# Tuning a nanobody against a putative pterin-4-alpha-carbinolamine dehydratase

Target, a putative pterin-4-alpha-carbinolamine dehydratase from Pseudomonadota: MSPVLAGADRAAALASLSGWVERDDGSSLFREFVFRDFAEAFAFMTQVALAAERLEHHPDWTNRWNRVEITLSTHESGGLTERDIALAHEIDRAAL

Starting nanobody (VHH): QVQLQESGGGLVQPGGSLRLSCAASGSSISGLLMGWYRQAPGKQRELVAAINNEGLTAYADSVKGRFTISRDNAKNTVYLQMNSLKPEDTAVYYCTAIDQSEQKAYWGQGTQVTVSS

Modelled complex:
């Protein structure tokens, strides 16, 4: 079970990200991605699914046409963990 | 958990046509997002076509107007009709499924398409 990020470690981890919004009293991260069309959104979701499988940590997402909304959390730990941060970086990379 | 098996690849002359099939087993495809990728030697895998669970389709610019993706949920099968084939369409073609509820992607083993005169 990954430890919940706290204090300076939490602050540094969040500073390494841009475009993600804290939600649920700081226990989750949210970001919406908008693509040119469904093909780009599909390719993005495929890459995110591969990263999630490799990291053994899965996002919650919804897809509508060219839009993908993603929420990251570590429910079993009760707060954000380094796993959420690692997945956020992989998701940002997939969106380039 | 779904398993995907492609078929219908082969050797074809430029200007010809092929129809790829992707038969799924283990689970129904009716709720899945489906797509076709291809990978040419020495190149990165690229998305060719995708179809969502409601039938909305999208295509790579390089194949628009020539390729058509379709799904038959009753047969648990996805198709790629490829017309007006060009040598640059030569690649291994992979069927892909995305399970949105599990955020997982599934891949077939691929089928070779070779367009050569």
């Amino acid at each position: 079970m990954s430890p919940v990020l706290a204090g300076a470690d939490r602050a540094a981890a969040l500073a390494s990200l841009s475009g993600w919004v804290e939600r649920d009293d700081g226990s989750s991260l949210f970001r919406e991605f908008v693509f040119r069309d469904f093909a780009e959104a599909f390719a993005f979701m495929t890459q995110v699914a591969l990263a999630a499988e490799r990291l053994e940590h899965h996002p919650d997402w919804t897809n509508r046409w060219n839009r993908v909304e993603i929420t990251l959390s570590t429910h079993e730990s009760g707060g954000l963990t380094e796993r959420d941060i690692a997945l956020a970086h992989e998701i940002d990379r997939a969106a380039l | 958990q779904v398993q995907l098996q492609e078929s219908g690849g082969g050797l074809v002359q430029p200007g010809g046509s092929l129809r790829l099939s992707c038969a799924a087993s283990g689970s129904s495809i009716s709720g899945l997002l489906m797509g076709w990728y291809r990978q040419a030697p020495g190149k990165q895998r690229e998305l060719v076509a995708a179809i969502n669970n409601e039938g909305l389709t999208a295509y790579a610019d390089s194949v628009k107007g020539r390729f058509t993706i379709s799904r038959d949920n009753a047969k648990n099968t996805v198709y790629l009709q490829m017309n007006s084939l060009k040598p640059e369409d030569t690649a291994v073609y992979y069927c892909t499924a995305i399970d949105q509820s599990e955020q997982k992607a599934y891949w077939g083993q691929g089928t070779q398409v070779t367009v050569s005169s």

The site is a largely hydrophobic helical face (Phe38, Ala39, Phe42, Met45, Thr46), bordered by strand residues Trp61 and Asn63 and loop residues including Arg36, Pro59 and Trp65. The nanobody meets it with all three CDRs and part of its framework.

All structures here are modelled, and all effects on binding are computed from them rather than measured. Numbering is sequential along each chain, not an antibody scheme. Each candidate is compared with the parent sequence, the best design up to that point.

## 1. p.Ile98Phe

Predicted affinity is far lower, and the parent sequence stays. In CDR3, Ile98 sits against the target's Phe42, Met45, Thr46 and Trp61. With Phe, the complex cannot be modelled reliably, perhaps because a rigid ring is too bulky for that space.

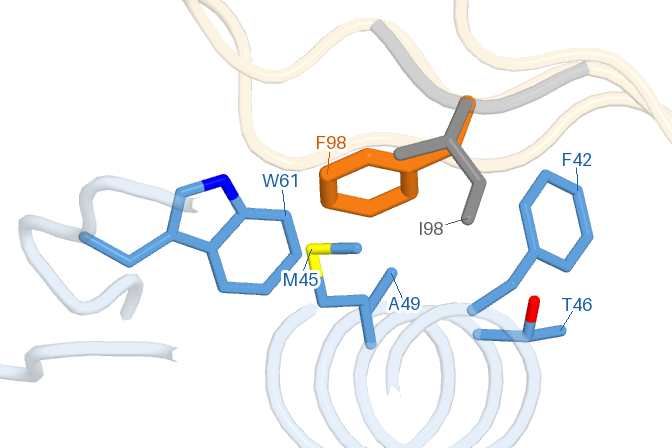
p.Ile98Phe overlaid on the parent's pose near target Phe42, Met45 and Trp61, with the old side chain gray, the new one orange and target residues blue. Each close-up shows one of several predicted models, with close polar atoms joined by dashes; the text follows the consensus of the predictions, so the two can differ.

## 2. p.Ala50Gly/p.Ala58Asp

This pair is predicted to be damaging and is dropped. Both CDR2 alanines touch target Phe38, with Ala50 also meeting Phe42 and Ala58 meeting Ala39. The candidate has no dependable pose. Removing a methyl or putting charge against this nonpolar patch could each be responsible.

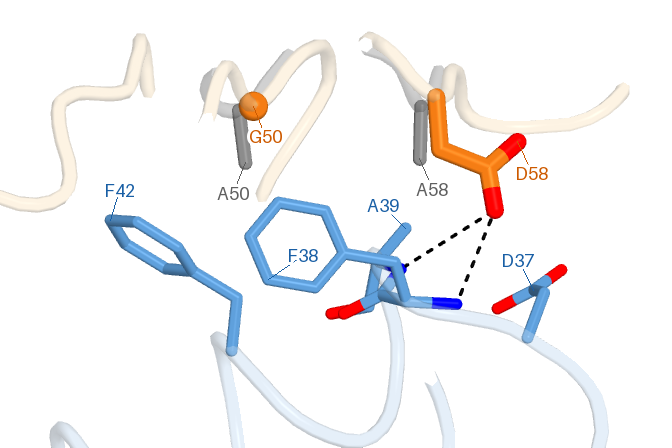
p.Ala50Gly/p.Ala58Asp with target Asp37, Phe38, Ala39 and Phe42.

## 3. p.Met34Leu

Predicted affinity is higher, so Leu34 enters the parent sequence. This CDR1 position only grazes target Phe42 before and after, so the contacts don't explain the gain. Leucine may support the nanobody's own fold better.

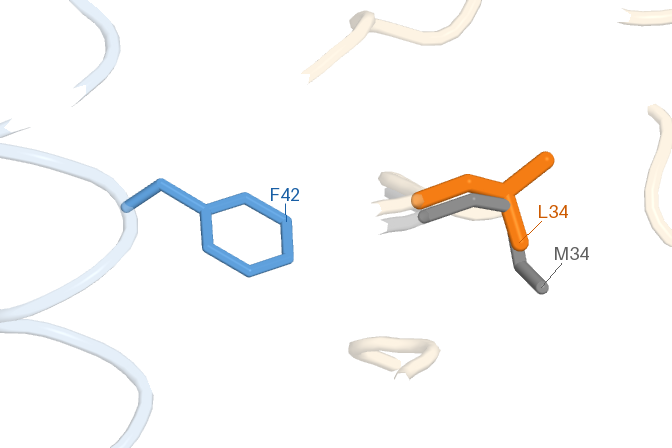
p.Met34Leu with target Phe42.

## 4. p.Leu34Ser

Serine lowers predicted affinity, and Leu34 stays. Contact with target Phe42 remains marginal, and binder Gln100 even gains a backbone hydrogen bond to target Trp61. A small polar residue may leave the packing beneath CDR1 underfilled.

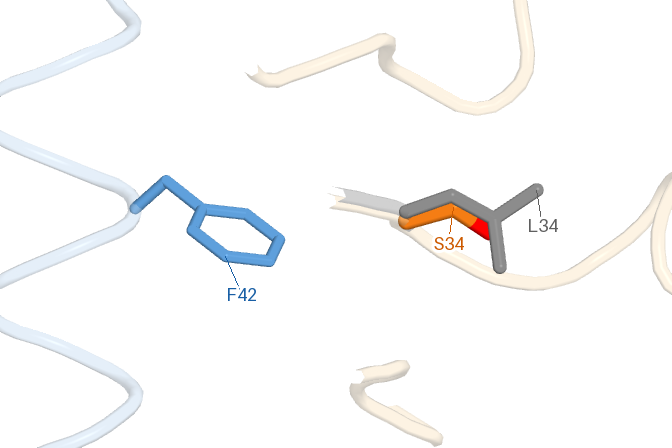
p.Leu34Ser with target Phe42.

## 5. p.Gln100Leu

The mutation is predicted to be tolerated, with essentially no change, and is not adopted. CDR3's Gln100 only skims the target's Met45, Trp61 and Asn63. Leu100 lies against Trp61 and hydrogen-bonds to it through the backbone, while binder Gln103 reaches target His58. These additions bring no clear benefit.

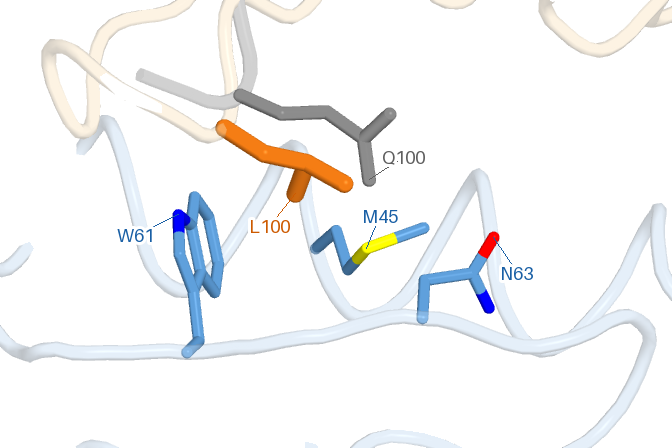
p.Gln100Leu with target Met45, Trp61 and Asn63.

## 6. p.Leu33Val

Here predicted affinity is much lower, so the mutation is discarded. In the parent sequence, CDR1's Leu33 rests on target Phe38, Phe42 and Met45, whereas the valine version has no trustworthy pose. Branching at the beta carbon, next to the backbone, may fit poorly here.

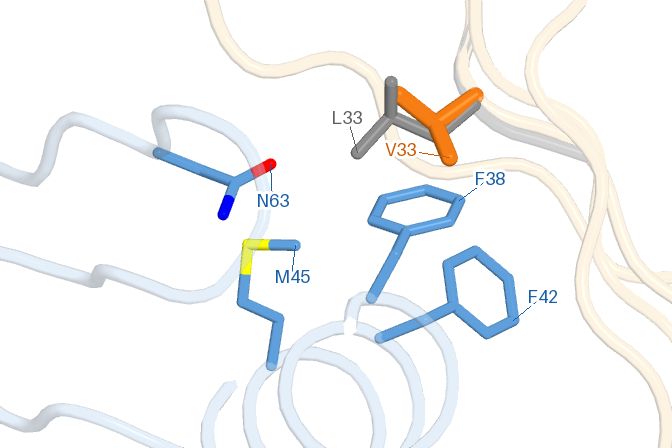
p.Leu33Val with target Phe38, Phe42, Met45 and Asn63.

## 7. p.Leu33Asp/p.Asn52Thr

Together these are predicted to be advantageous, and both carry forward. Asp33 keeps contact with target Phe38 and Phe42 but gives up Met45. In CDR2, Thr52 adds target Trp65 to the Phe38 contact that asparagine made. Elsewhere, binder Gln100 now hydrogen-bonds to target Trp61 and Asn63, and binder Ala105 replaces Trp107 against target Thr46.

Aspartate, like leucine, branches one carbon further out than valine, so shape may matter more than hydrophobicity at 33. Neither mutation can be credited alone, though.

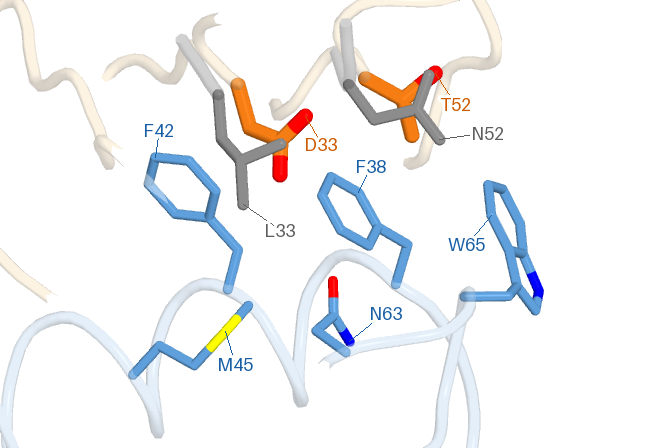
p.Leu33Asp/p.Asn52Thr with target Phe38, Phe42, Met45, Asn63 and Trp65.

## 8. p.Thr52Asp/p.Tyr59Phe

Predicted affinity is lower, and neither mutation is kept. Asp52 holds on to target Phe38 but loses Trp65. Position 59, also in CDR2, just brushes target Asp37 and Ala39 either way. Charge beside the aromatic rings is a plausible cost, although the missing tyrosine hydroxyl could also matter.

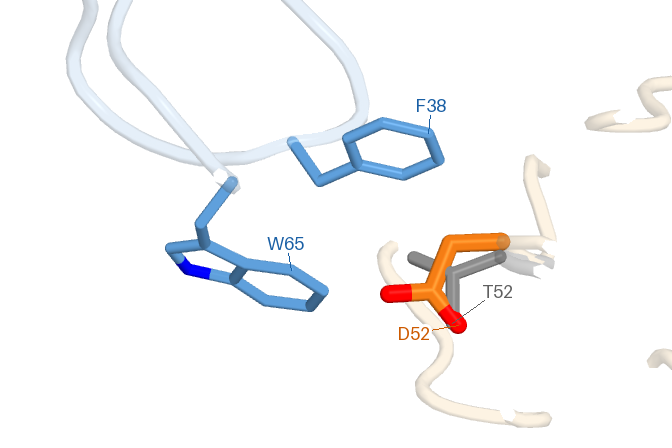
p.Thr52Asp with target Phe38 and Trp65.

## 9. p.Gly35Trp

Tryptophan is predicted to be severely damaging, so Gly35 remains. This CDR1 glycine makes only glancing contact with target Phe42, and the candidate yields no credible pose. The light contact probably does not mean there is room for an indole ring.

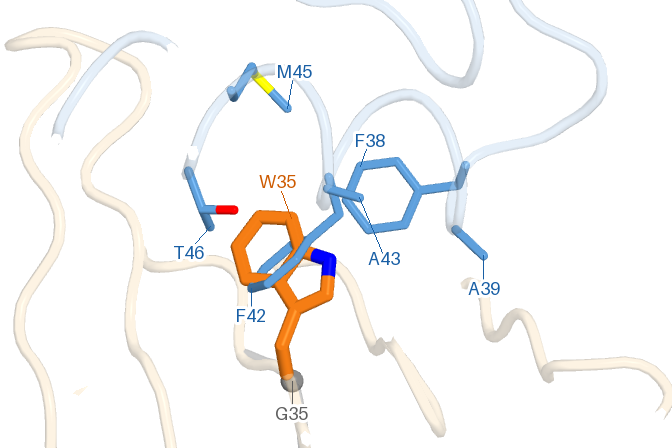
p.Gly35Trp overlaid on the parent's pose, with target residues including Phe38, Phe42 and Thr46.

## 10. p.Thr57Pro

With proline, predicted affinity is higher, and this becomes the parent sequence. Both residues are only at the fringe of target Trp65, so contacts offer no explanation. Proline might stiffen CDR2 in a useful conformation.

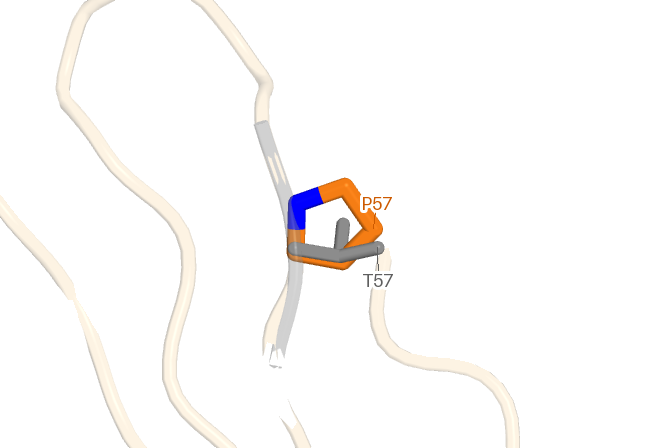
p.Thr57Pro, with no target residue near enough to be drawn.

## 11. p.Ile98Leu

The swap is predicted to be advantageous and is retained. Leu98 keeps target Phe42 and Met45 but leaves Thr46. Binder Ala58 gains target Trp65, and Gln100 settles onto Met45 and Trp61, while framework Tyr37 loses its packing against Phe42 and Thr46. The two side chains are isomers, so moving the branch outward probably lets the loops seat better.

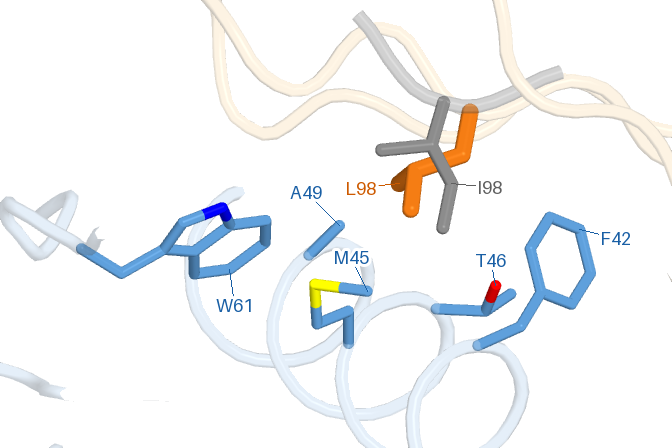
p.Ile98Leu with target Phe42, Met45, Thr46, Ala49 and Trp61.

## 12. p.Leu98Val

Predicted affinity is lower with valine, leaving Leu98 in place. The shorter side chain touches target Phe42 but no longer Met45. Binder Ala58 loses Trp65, and Gln100 loses its packing on Trp61. Binder Tyr37 regains packing and a hydrogen bond with target Thr46, which apparently does not compensate.

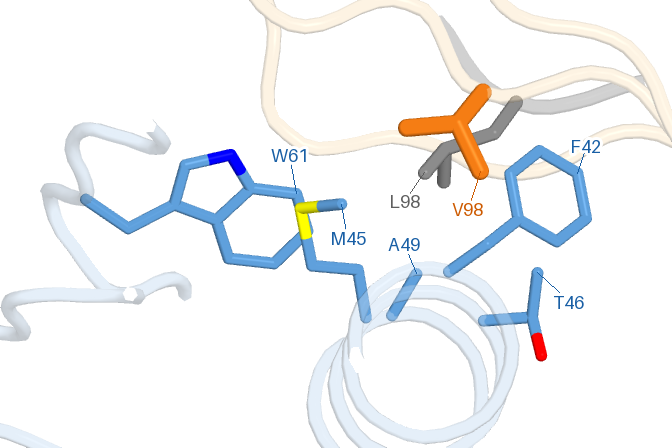
p.Leu98Val with target Phe42, Met45, Thr46, Ala49 and Trp61.

## 13. p.Gln100Ile

This mutation is predicted to be damaging and is set aside. Ile100 still lies against target Met45, Trp61 and Asn63, but a backbone hydrogen bond to Trp61 replaces glutamine's side-chain bonds to Trp61 and Asn63. Binder Ala58 also loses Trp65. Losing the amide likely matters now that it has partners, which it lacked when leucine was tolerated.

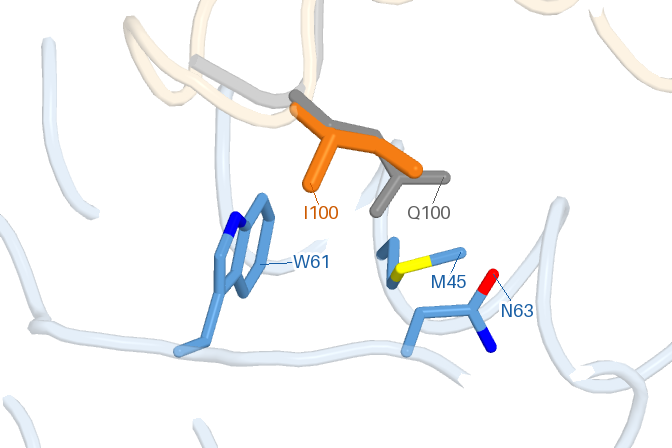
p.Gln100Ile with target Met45, Trp61 and Asn63.

## 14. p.Gln103Val

Valine gives higher predicted affinity and joins the parent sequence. In CDR3, Gln103 touches target Pro59 and Trp61, and Val103 adds Ala49 and His58. A compact nonpolar group seems to suit this corner between helix and loop. Binder Tyr37 returns to Phe42, and Gln100 now bonds to Trp61 through its backbone instead of its side chain.

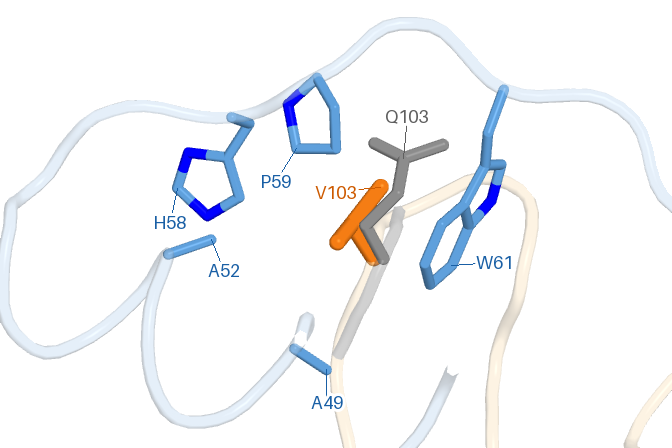
p.Gln103Val with target Ala49, Ala52, His58, Pro59 and Trp61.

## 15. p.Thr52Val

The outcome is lower predicted affinity, so Thr52 is kept. Val52 contacts target Phe38 but not Trp65, and binder Tyr37 loses Phe42. Since the two side chains are similar in shape, threonine's hydroxyl may help position CDR2, although no hydrogen bond from it to the target is seen.

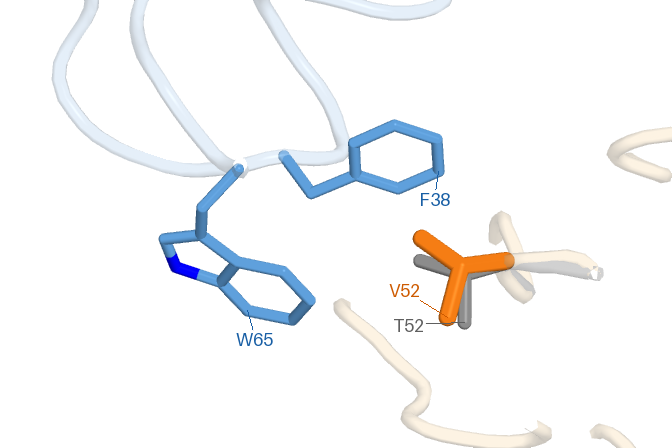
p.Thr52Val with target Phe38 and Trp65.

## 16. p.Leu98Ile

Restoring isoleucine is predicted to be damaging, and Leu98 stands. Ile98 adds target Thr46 to Phe42 and Met45, and binder Tyr37 gains a hydrogen bond to Thr46. These gains don't explain the loss, but the result agrees with the earlier preference for leucine.

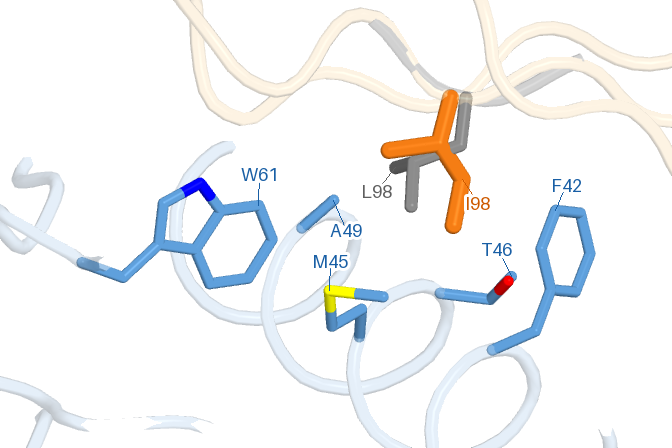
p.Leu98Ile with target Phe42, Met45, Thr46, Ala49 and Trp61.

## The final design

Candidate 14 is the best overall, with a confidently modelled interface and far higher predicted affinity than the start. It carries p.Leu33Asp/p.Met34Leu/p.Asn52Thr/p.Thr57Pro/p.Ile98Leu/p.Gln103Val.

Final sequence: QVQLQESGGGLVQPGGSLRLSCAASGSSISGLDLGWYRQAPGKQRELVAAITNEGLPAYADSVKGRFTISRDNAKNTVYLQMNSLKPEDTAVYYCTALDQSEVKAYWGQGTQVTVSS

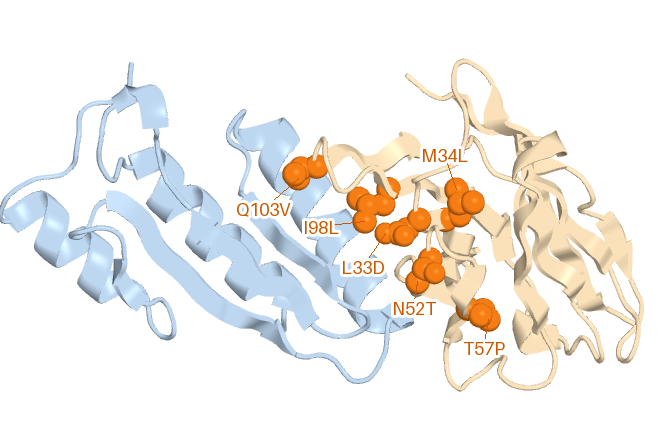
The final complex, with the target pale blue, the nanobody pale orange and side chains that differ from the start as orange spheres.

## What this target wants

The predictions favor close-fitting, modestly sized side chains around the target's Phe38, Phe42 and Trp65. On the binder, that means Ala50 and Ala58, Thr52 rather than valine, and Gly35 rather than a large ring. Asp33 is favored in combination with Thr52. Leu34 and Pro57 seem to help indirectly.

In CDR3, they favor Leu98 against target Phe42 and Met45, a glutamine at 100 that can hydrogen-bond to Asn63, and a compact nonpolar Val103 beside Ala49, His58, Pro59 and Trp61.

Binder Tyr37, Leu47, Leu56, Thr96 and Trp107 supply further packing but were never varied. Also untested are the binder's Asp61, which forms a salt bridge with target Arg36, and Lys64, which places a like charge near that arginine.

The predictions argue against aromatic bulk at 35 or 98, valine at 33, beta-branching at 98 or 100, and serine at 34. Aspartate at 52 or 58 is suspect, though each was tried only in a pair. Extra contacts alone are a poor guide, as candidates that recover the hydrogen bond to target Thr46 still have lower predicted affinity.